The target is a gamma-butyrobetaine hydroxylase-like N-terminal domain-containing protein from Planctomycetota.

Target sequence: MSASPIDIRALRDESRFEFVWPGGETTTLPFRFLRGRCPCANCVSENTGERLVGPEDVPADIAPVSLDTAGNYALKIGWSDNHDTGLFTWTYLKQLAHEHSQNQ

Starting nanobody, numbered sequentially along the chain: QVQLVESGGGLVQAGGSLRLSCAASGATDDIQRMTWFRQAPGKEREFVAAVPWFMEGTTYLPSVKGRFTISRDNAKNTVYLQMSSLKPEDTAVYYCGGIESLLGKAPEKYKYWGQGTQVTVSS

Modelled complex:
């Protein structure tokens, strides 16, 4: 399980989050990429594991409108498409950042 | 360079209200979060409330939640602290702080500080 980041920045002009992790590693996640990977039950079927809402279903101009921490383990993000049901664990955020960097 | 200037402090009776303002000027593009702190005599600087610069997600010290409201006006580069139901223990110098992260409550993480504004609540 990954430790929480020491810094989070929302770079609205670049439509991306930037994370600084313990040890100094910096990662980035575009808003649309992250929203399209929302792990909640409305986006991923509890029965089959199938992704129901993916990146192609997310508006190109998607942006975060709220951000809260859930305990010490996750980030809750509210989105401009009125979606706010996803909890993004620090482990998942780091995994997604790695996946994103590999697709560049 | 960023400059922060607090205003709106003063003397008020218990149960009263004050509205603090923090005007930011200069190169504010890197600020992610604005925060009010306070410091009573002989005490360490204490987190009071924070707001992200461009989104929602306000955070409050538990003892002020429900009584204080942090807000912002990005057109004026200004953050406010509306204080109501004030108590003598709210007496402190109130400081506005700016940080380049959406995280952090410890004063040592804050890059920009105002000079502070005194709030005194009499019984």

Every structure here is a computed model, and every verdict on binding comes from a prediction about the interface, not from a measurement.

## Variant 1

What does Q32L/F54D/S101W do to the starting nanobody?

Prediction: Binding is greatly impaired, and the calculation finds no reliable complex. In the starting design, Q32 in CDR1 hydrogen bonds to the backbone of target A10, and F54 in CDR2 rests against target R12. S101 in CDR3 hydrogen bonds to target D7 and the I8 backbone. Leucine cannot form side-chain hydrogen bonds and tryptophan may be too bulky, but no single change can be blamed.

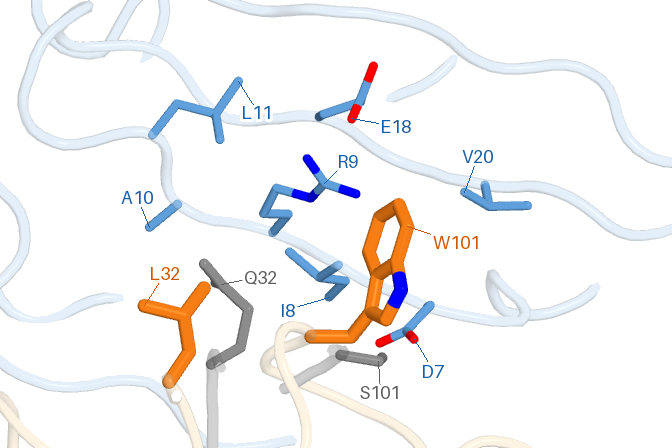
S101W and Q32L near target D7, I8, R9 and A10, with old side chains gray, new ones orange and target residues blue. Here and below, any dashes link polar atoms that lie close in one sampled model; the discussion ignores those that don't recur across predictions.

## Variant 2

How does R33L/M55F/L102F compare with the starting design?

Prediction: The calculation favors it. In CDR2, M55 lies along target P64 to L67, whereas F55 gives up S66 and reaches A10 and R12, bridging two stretches of the target. In CDR3, F102 keeps the backbone hydrogen bond to target I8 and trades R9 for L67, D68 and L75. Binder position 33 makes no lasting contact either way. Broader nonpolar packing may explain the gain, and all three changes enter the template, the best design so far.

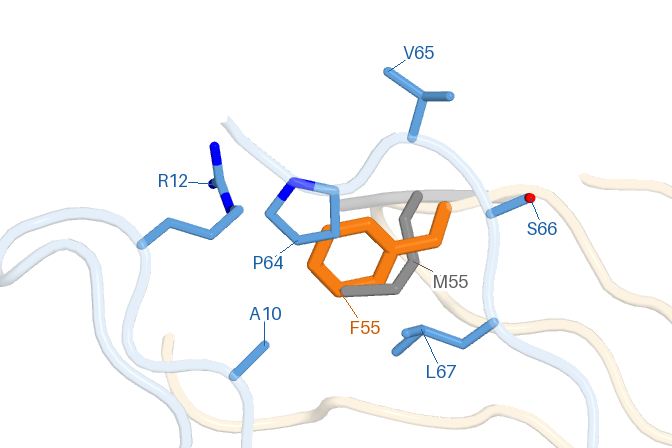
M55F beside target A10, R12, P64, V65 and L67.

## Variant 3

What happens with F55V/S101E?

Prediction: Predicted affinity is much lower. V55 retains only target V65 and L67, losing the ring's reach to A10, R12 and P64. E101 loses serine's hydrogen bonds and puts a negative charge beside target D7, also an acid. Lost packing and repulsion probably both count.

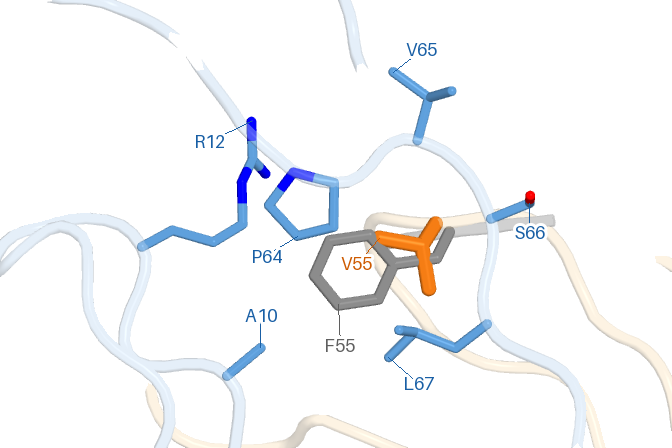
F55V among target A10, R12, P64, V65 and L67.

## Variant 4

How does the template respond to F54G/E56D in CDR2?

Prediction: The pair is disfavored by the calculation. D56, like E56, makes backbone hydrogen bonds with target V65 and L67 and lies against S66. G54 has no side chain and only grazes target R12, so losing the ring is the likelier cause.

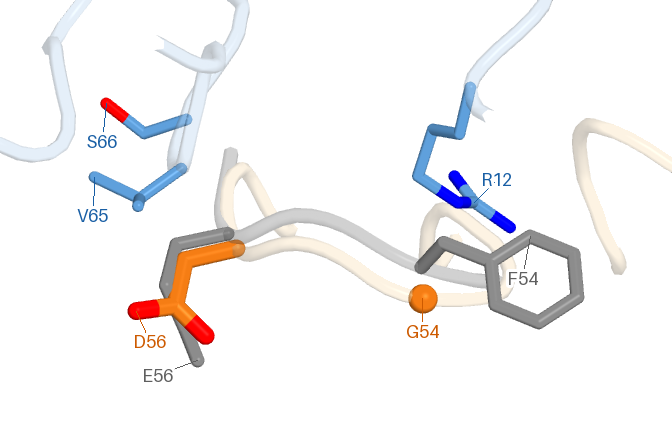
E56D and F54G with target R12, V65 and S66.

## Variant 5

What is the effect of F54E/E100Q?

Prediction: These changes are predicted to impair binding. E54 replaces the ring's packing against target R12 with a salt bridge. In CDR3, E100 only brushes target R9, and Q100 brushes I8 and R9. An exposed charge pair competes with water and may be worth less than an aromatic face against arginine, though E100Q could contribute too.

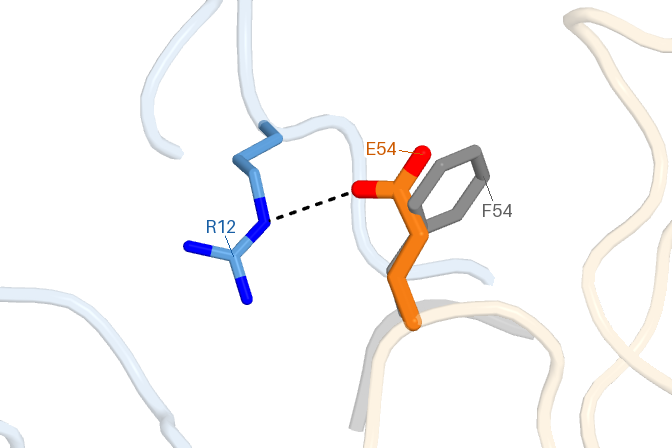
F54E next to target R12.

## Variant 6

Where does G57Y/F102L/L103F leave the design?

Prediction: It is heavily disfavored, and no dependable binding arrangement emerges. In the template, G57 of CDR2 skims target L67 and D68, F102 sits among target I8, L67, D68 and L75, and L103 covers target P5, D7 and I8. New rings at 57 or 103 could crowd the interface, but there are no trustworthy contacts to check.

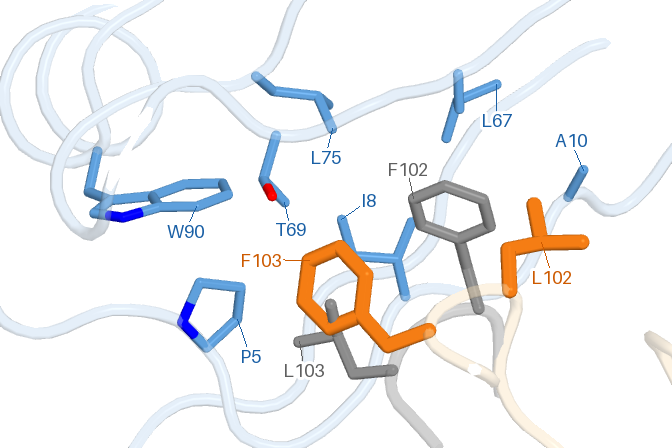
L103F and F102L near target P5, I8, L67 and L75.

## Variant 7

How does F54N/G57L/S101T fare?

Prediction: Predicted affinity falls sharply, and the model cannot place the nanobody with confidence. The changes remove the ring facing target R12, add bulk near target L67 and put a branched residue beside target D7. As in variant 6, G57 is replaced, which hints that this spot needs glycine's small size or flexibility.

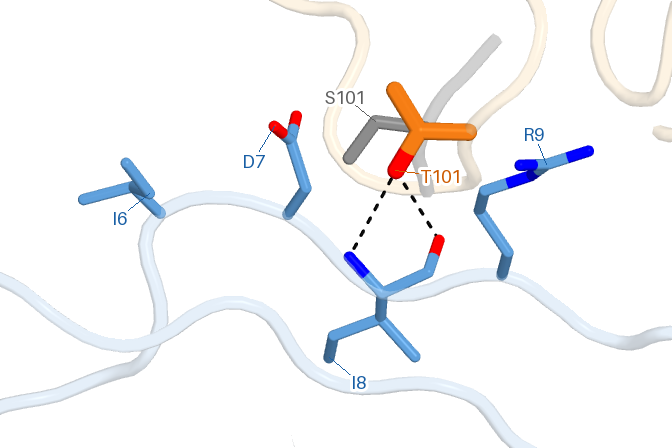
S101T alongside target I6, D7, I8 and R9.

## Variant 8

What comes of F102L/L103I in CDR3?

Prediction: The pair is predicted to improve binding. L102 keeps the backbone hydrogen bond to target I8 and the packing with I8 and L67, while letting go of D68 and L75. I103 holds target D7 and I8 and shifts from P5 in the loop to I6 in the strand. Isoleucine branches close to the backbone and tends to suit extended conformations, which may help along this strand. Neither change is isolated, and both join the template.

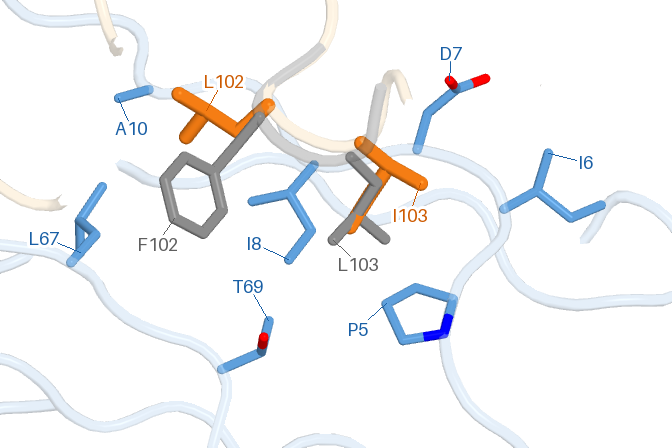
F102L and L103I against target P5, I6, D7, I8 and L67.

## Variant 9

What does the calculation make of G57P/S101T/L102F?

Prediction: It strongly disfavors the variant and yields no credible complex. F102 has already been accommodated beside target I8, so suspicion falls on the other changes. T101 adds a methyl group near target D7, and proline restricts the backbone where G57 passes target L67, just after the hydrogen bonds of binder E56.

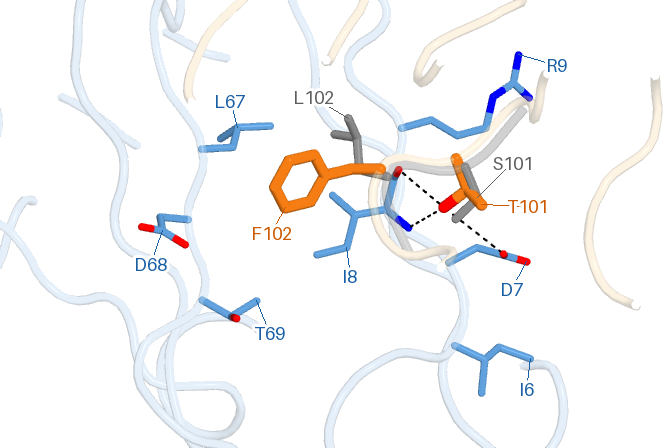
L102F and S101T near target D7, I8, R9 and L67.

## Variant 10

What follows from F55M/I103L?

Prediction: Predicted affinity is lower with these two starting residues restored. M55 touches target P64, V65 and S66 but misses A10, R12 and L67, and binder E56 loses its backbone hydrogen bond to L67. L103 moves from target I6 back to P5. The ring at 55 may help seat the neighboring backbone, although the two effects cannot be separated.

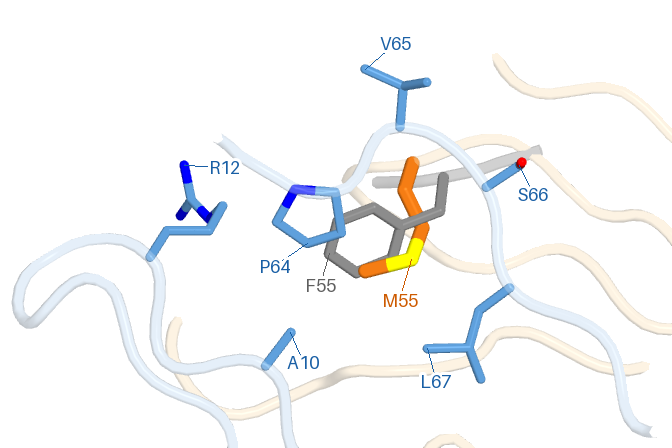
F55M facing target A10, R12 and P64 to L67.

## Variant 11

How does P52E/F55I/I103L compare with the template?

Prediction: A large loss of binding is predicted. In CDR2, P52 has no persistent target contact, and E52 only skims L67. I55 keeps just target P64 and L67, and L103 again swaps target I6 for P5. Binder L102 picks up R9, but Q32 loses its packing with A10, F54 leaves R12, and E56 loses its backbone bond to V65. Removing the proline and the ring may unsettle the whole loop.

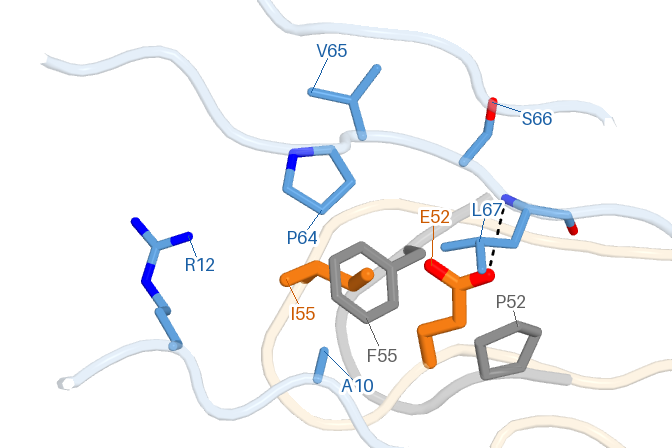
F55I and P52E near target A10, R12, P64, V65 and L67.

## Variant 12

What does S101T/I103L do?

Prediction: The calculation disfavors it. T101 preserves serine's hydrogen bonds to target D7 and the I8 backbone, so the contacts reveal no fault there. L103 once more touches target P5 instead of I6. That shift is the visible difference, though threonine may carry a cost of its own.

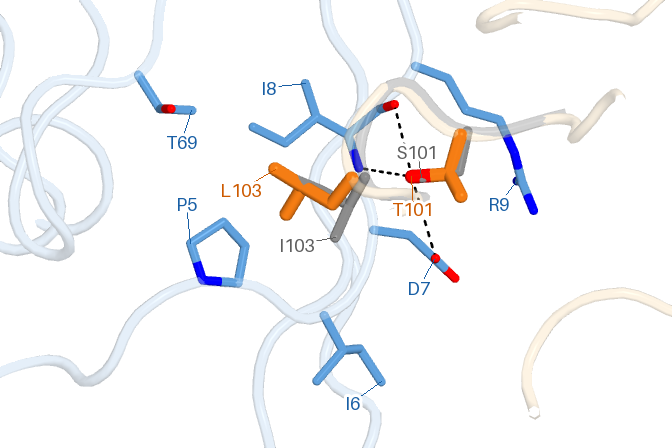
I103L and S101T along target P5, I6, D7 and I8.

## Variant 13

What is the outcome of G57D/L102W?

Prediction: Predicted affinity is far lower, and the nanobody's placement becomes uncertain. D57 introduces a charge where glycine lightly meets target L67. Tryptophan is much larger than the leucine that fits against target I8 and L67. Either change could disrupt this nonpolar area.

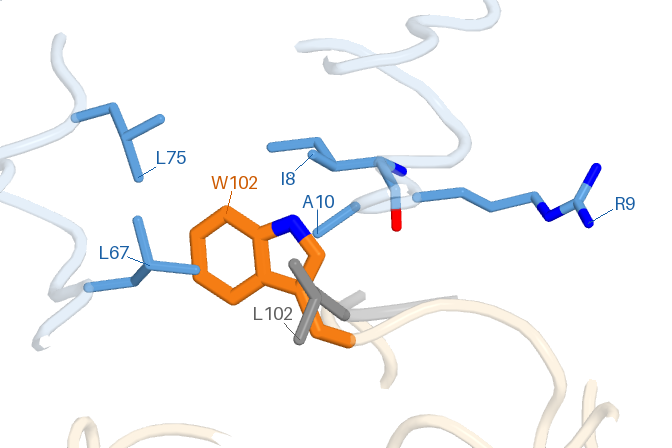
L102W laid onto the earlier design's pose, near target I8, A10, L67 and L75.

## Variant 14

How does the design respond to F54Y/L102V/I103S?

Prediction: Binding is predicted to suffer greatly, with no convincing model of the complex. Y54 retains a ring at the position facing target R12. V102 shortens the side chain that meets target I8 and L67, and S103 removes most of the nonpolar surface covering target I6 to I8. Thinner CDR3 packing is a plausible cause.

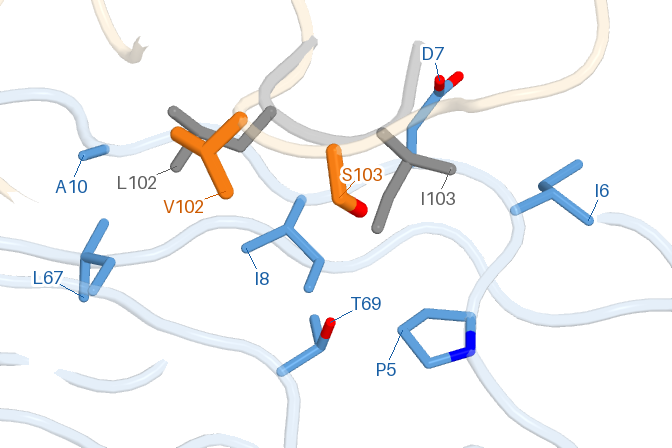
L102V and I103S near target I6, D7, I8 and L67.

## Variant 15

What happens with S101T/I103T?

Prediction: This pair is strongly disfavored. T101 again keeps serine's hydrogen bonds. T103 still touches target D7 and I8, but exchanges packing against I6 for a hydrogen bond to its backbone. Variant 12 differs only in having leucine at 103 and loses less, which suggests that nonpolar bulk matters more here than the added bond.

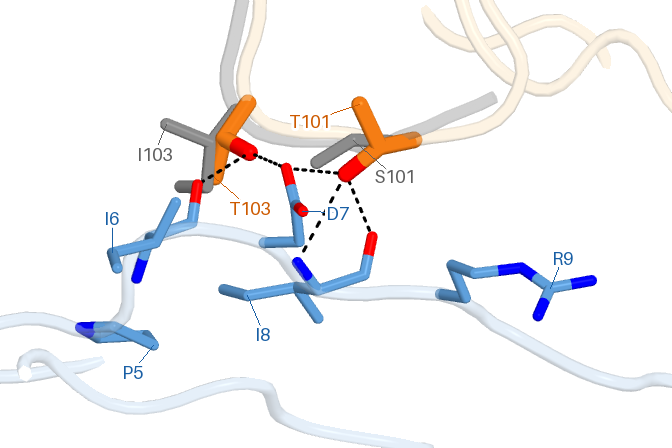
I103T and S101T beside target I6, D7 and I8.

## Variant 16

What is the effect of F55P/L102V?

Prediction: Predicted affinity drops steeply. V102 maintains leucine's contacts with target I8 and L67, but P55 touches only target V65. Binder W53 moves against A10 and R12 and hydrogen bonds to the A10 backbone. Meanwhile F54 loses R12, E56 loses its backbone bond to L67, and I103 loses I6. Proline probably reshapes CDR2 at a cost that the new contacts cannot repay.

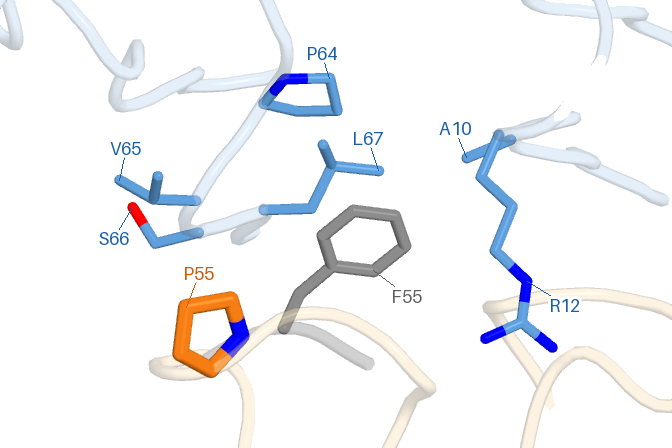
F55P with target A10, R12, P64, V65 and L67.

## Variant 17

How does F54Y/I103R fare?

Prediction: It is predicted to impair binding. Y54 rests against target R12 as phenylalanine does. R103 keeps contact with target I6, D7 and I8 and adds a hydrogen bond to the P5 backbone. The contacts do not explain the loss, though partly burying arginine's charge could be costly.

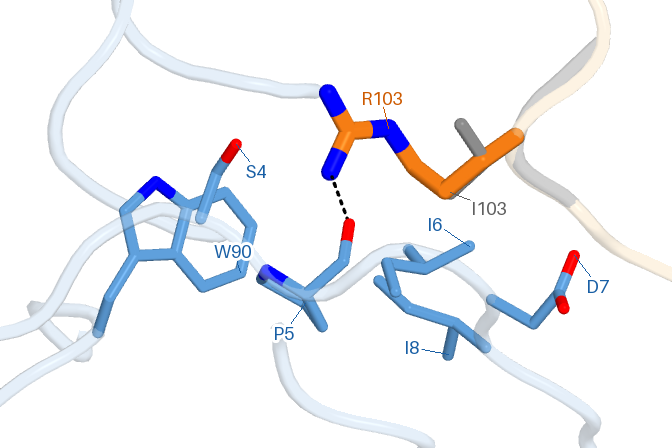
I103R along target P5, I6, D7 and I8.

## The best design

The best design is variant 8, which differs from the start by R33L/M55F/L103I. Its predicted affinity is far higher than the starting nanobody's, and its interface is modelled with confidence.

Final sequence: QVQLVESGGGLVQAGGSLRLSCAASGATDDIQLMTWFRQAPGKEREFVAAVPWFFEGTTYLPSVKGRFTISRDNAKNTVYLQMSSLKPEDTAVYYCGGIESLIGKAPEKYKYWGQGTQVTVSS

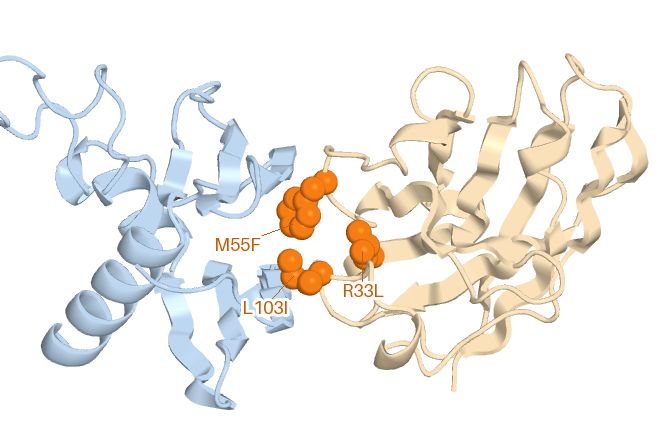
The final complex, with the target pale blue, the binder pale orange and side chains that differ from the start as orange spheres.

## What does this target want from a binder?

The predictions favor a binder that forms backbone hydrogen bonds with two target strands and packs nonpolar side chains beside them. Binder L102 bonds to target I8, and binder E56 to target V65 and L67.

In CDR2, they favor phenylalanine at 55, spanning target A10, R12, P64, V65 and L67, with another phenylalanine at 54 against R12. In CDR3, they favor a small hydroxyl-bearing residue, S101, beside target D7, a medium nonpolar L102 against I8 and L67, and a branched nonpolar I103 along I6 to I8. At the edges, binder Q32 hydrogen bonds to the A10 backbone, while K109 forms a salt bridge with D7 and bonds to the I6 backbone. K109 is never varied, and L33 has no evident role at the interface.

The predictions argue against replacing G57, giving up the rings at 54 and 55, placing an acid beside target D7, or making position 103 polar or charged. Because changes always come in groups, these preferences are largely inferences. Here, a new salt bridge or hydrogen bond does not appear to make up for lost packing.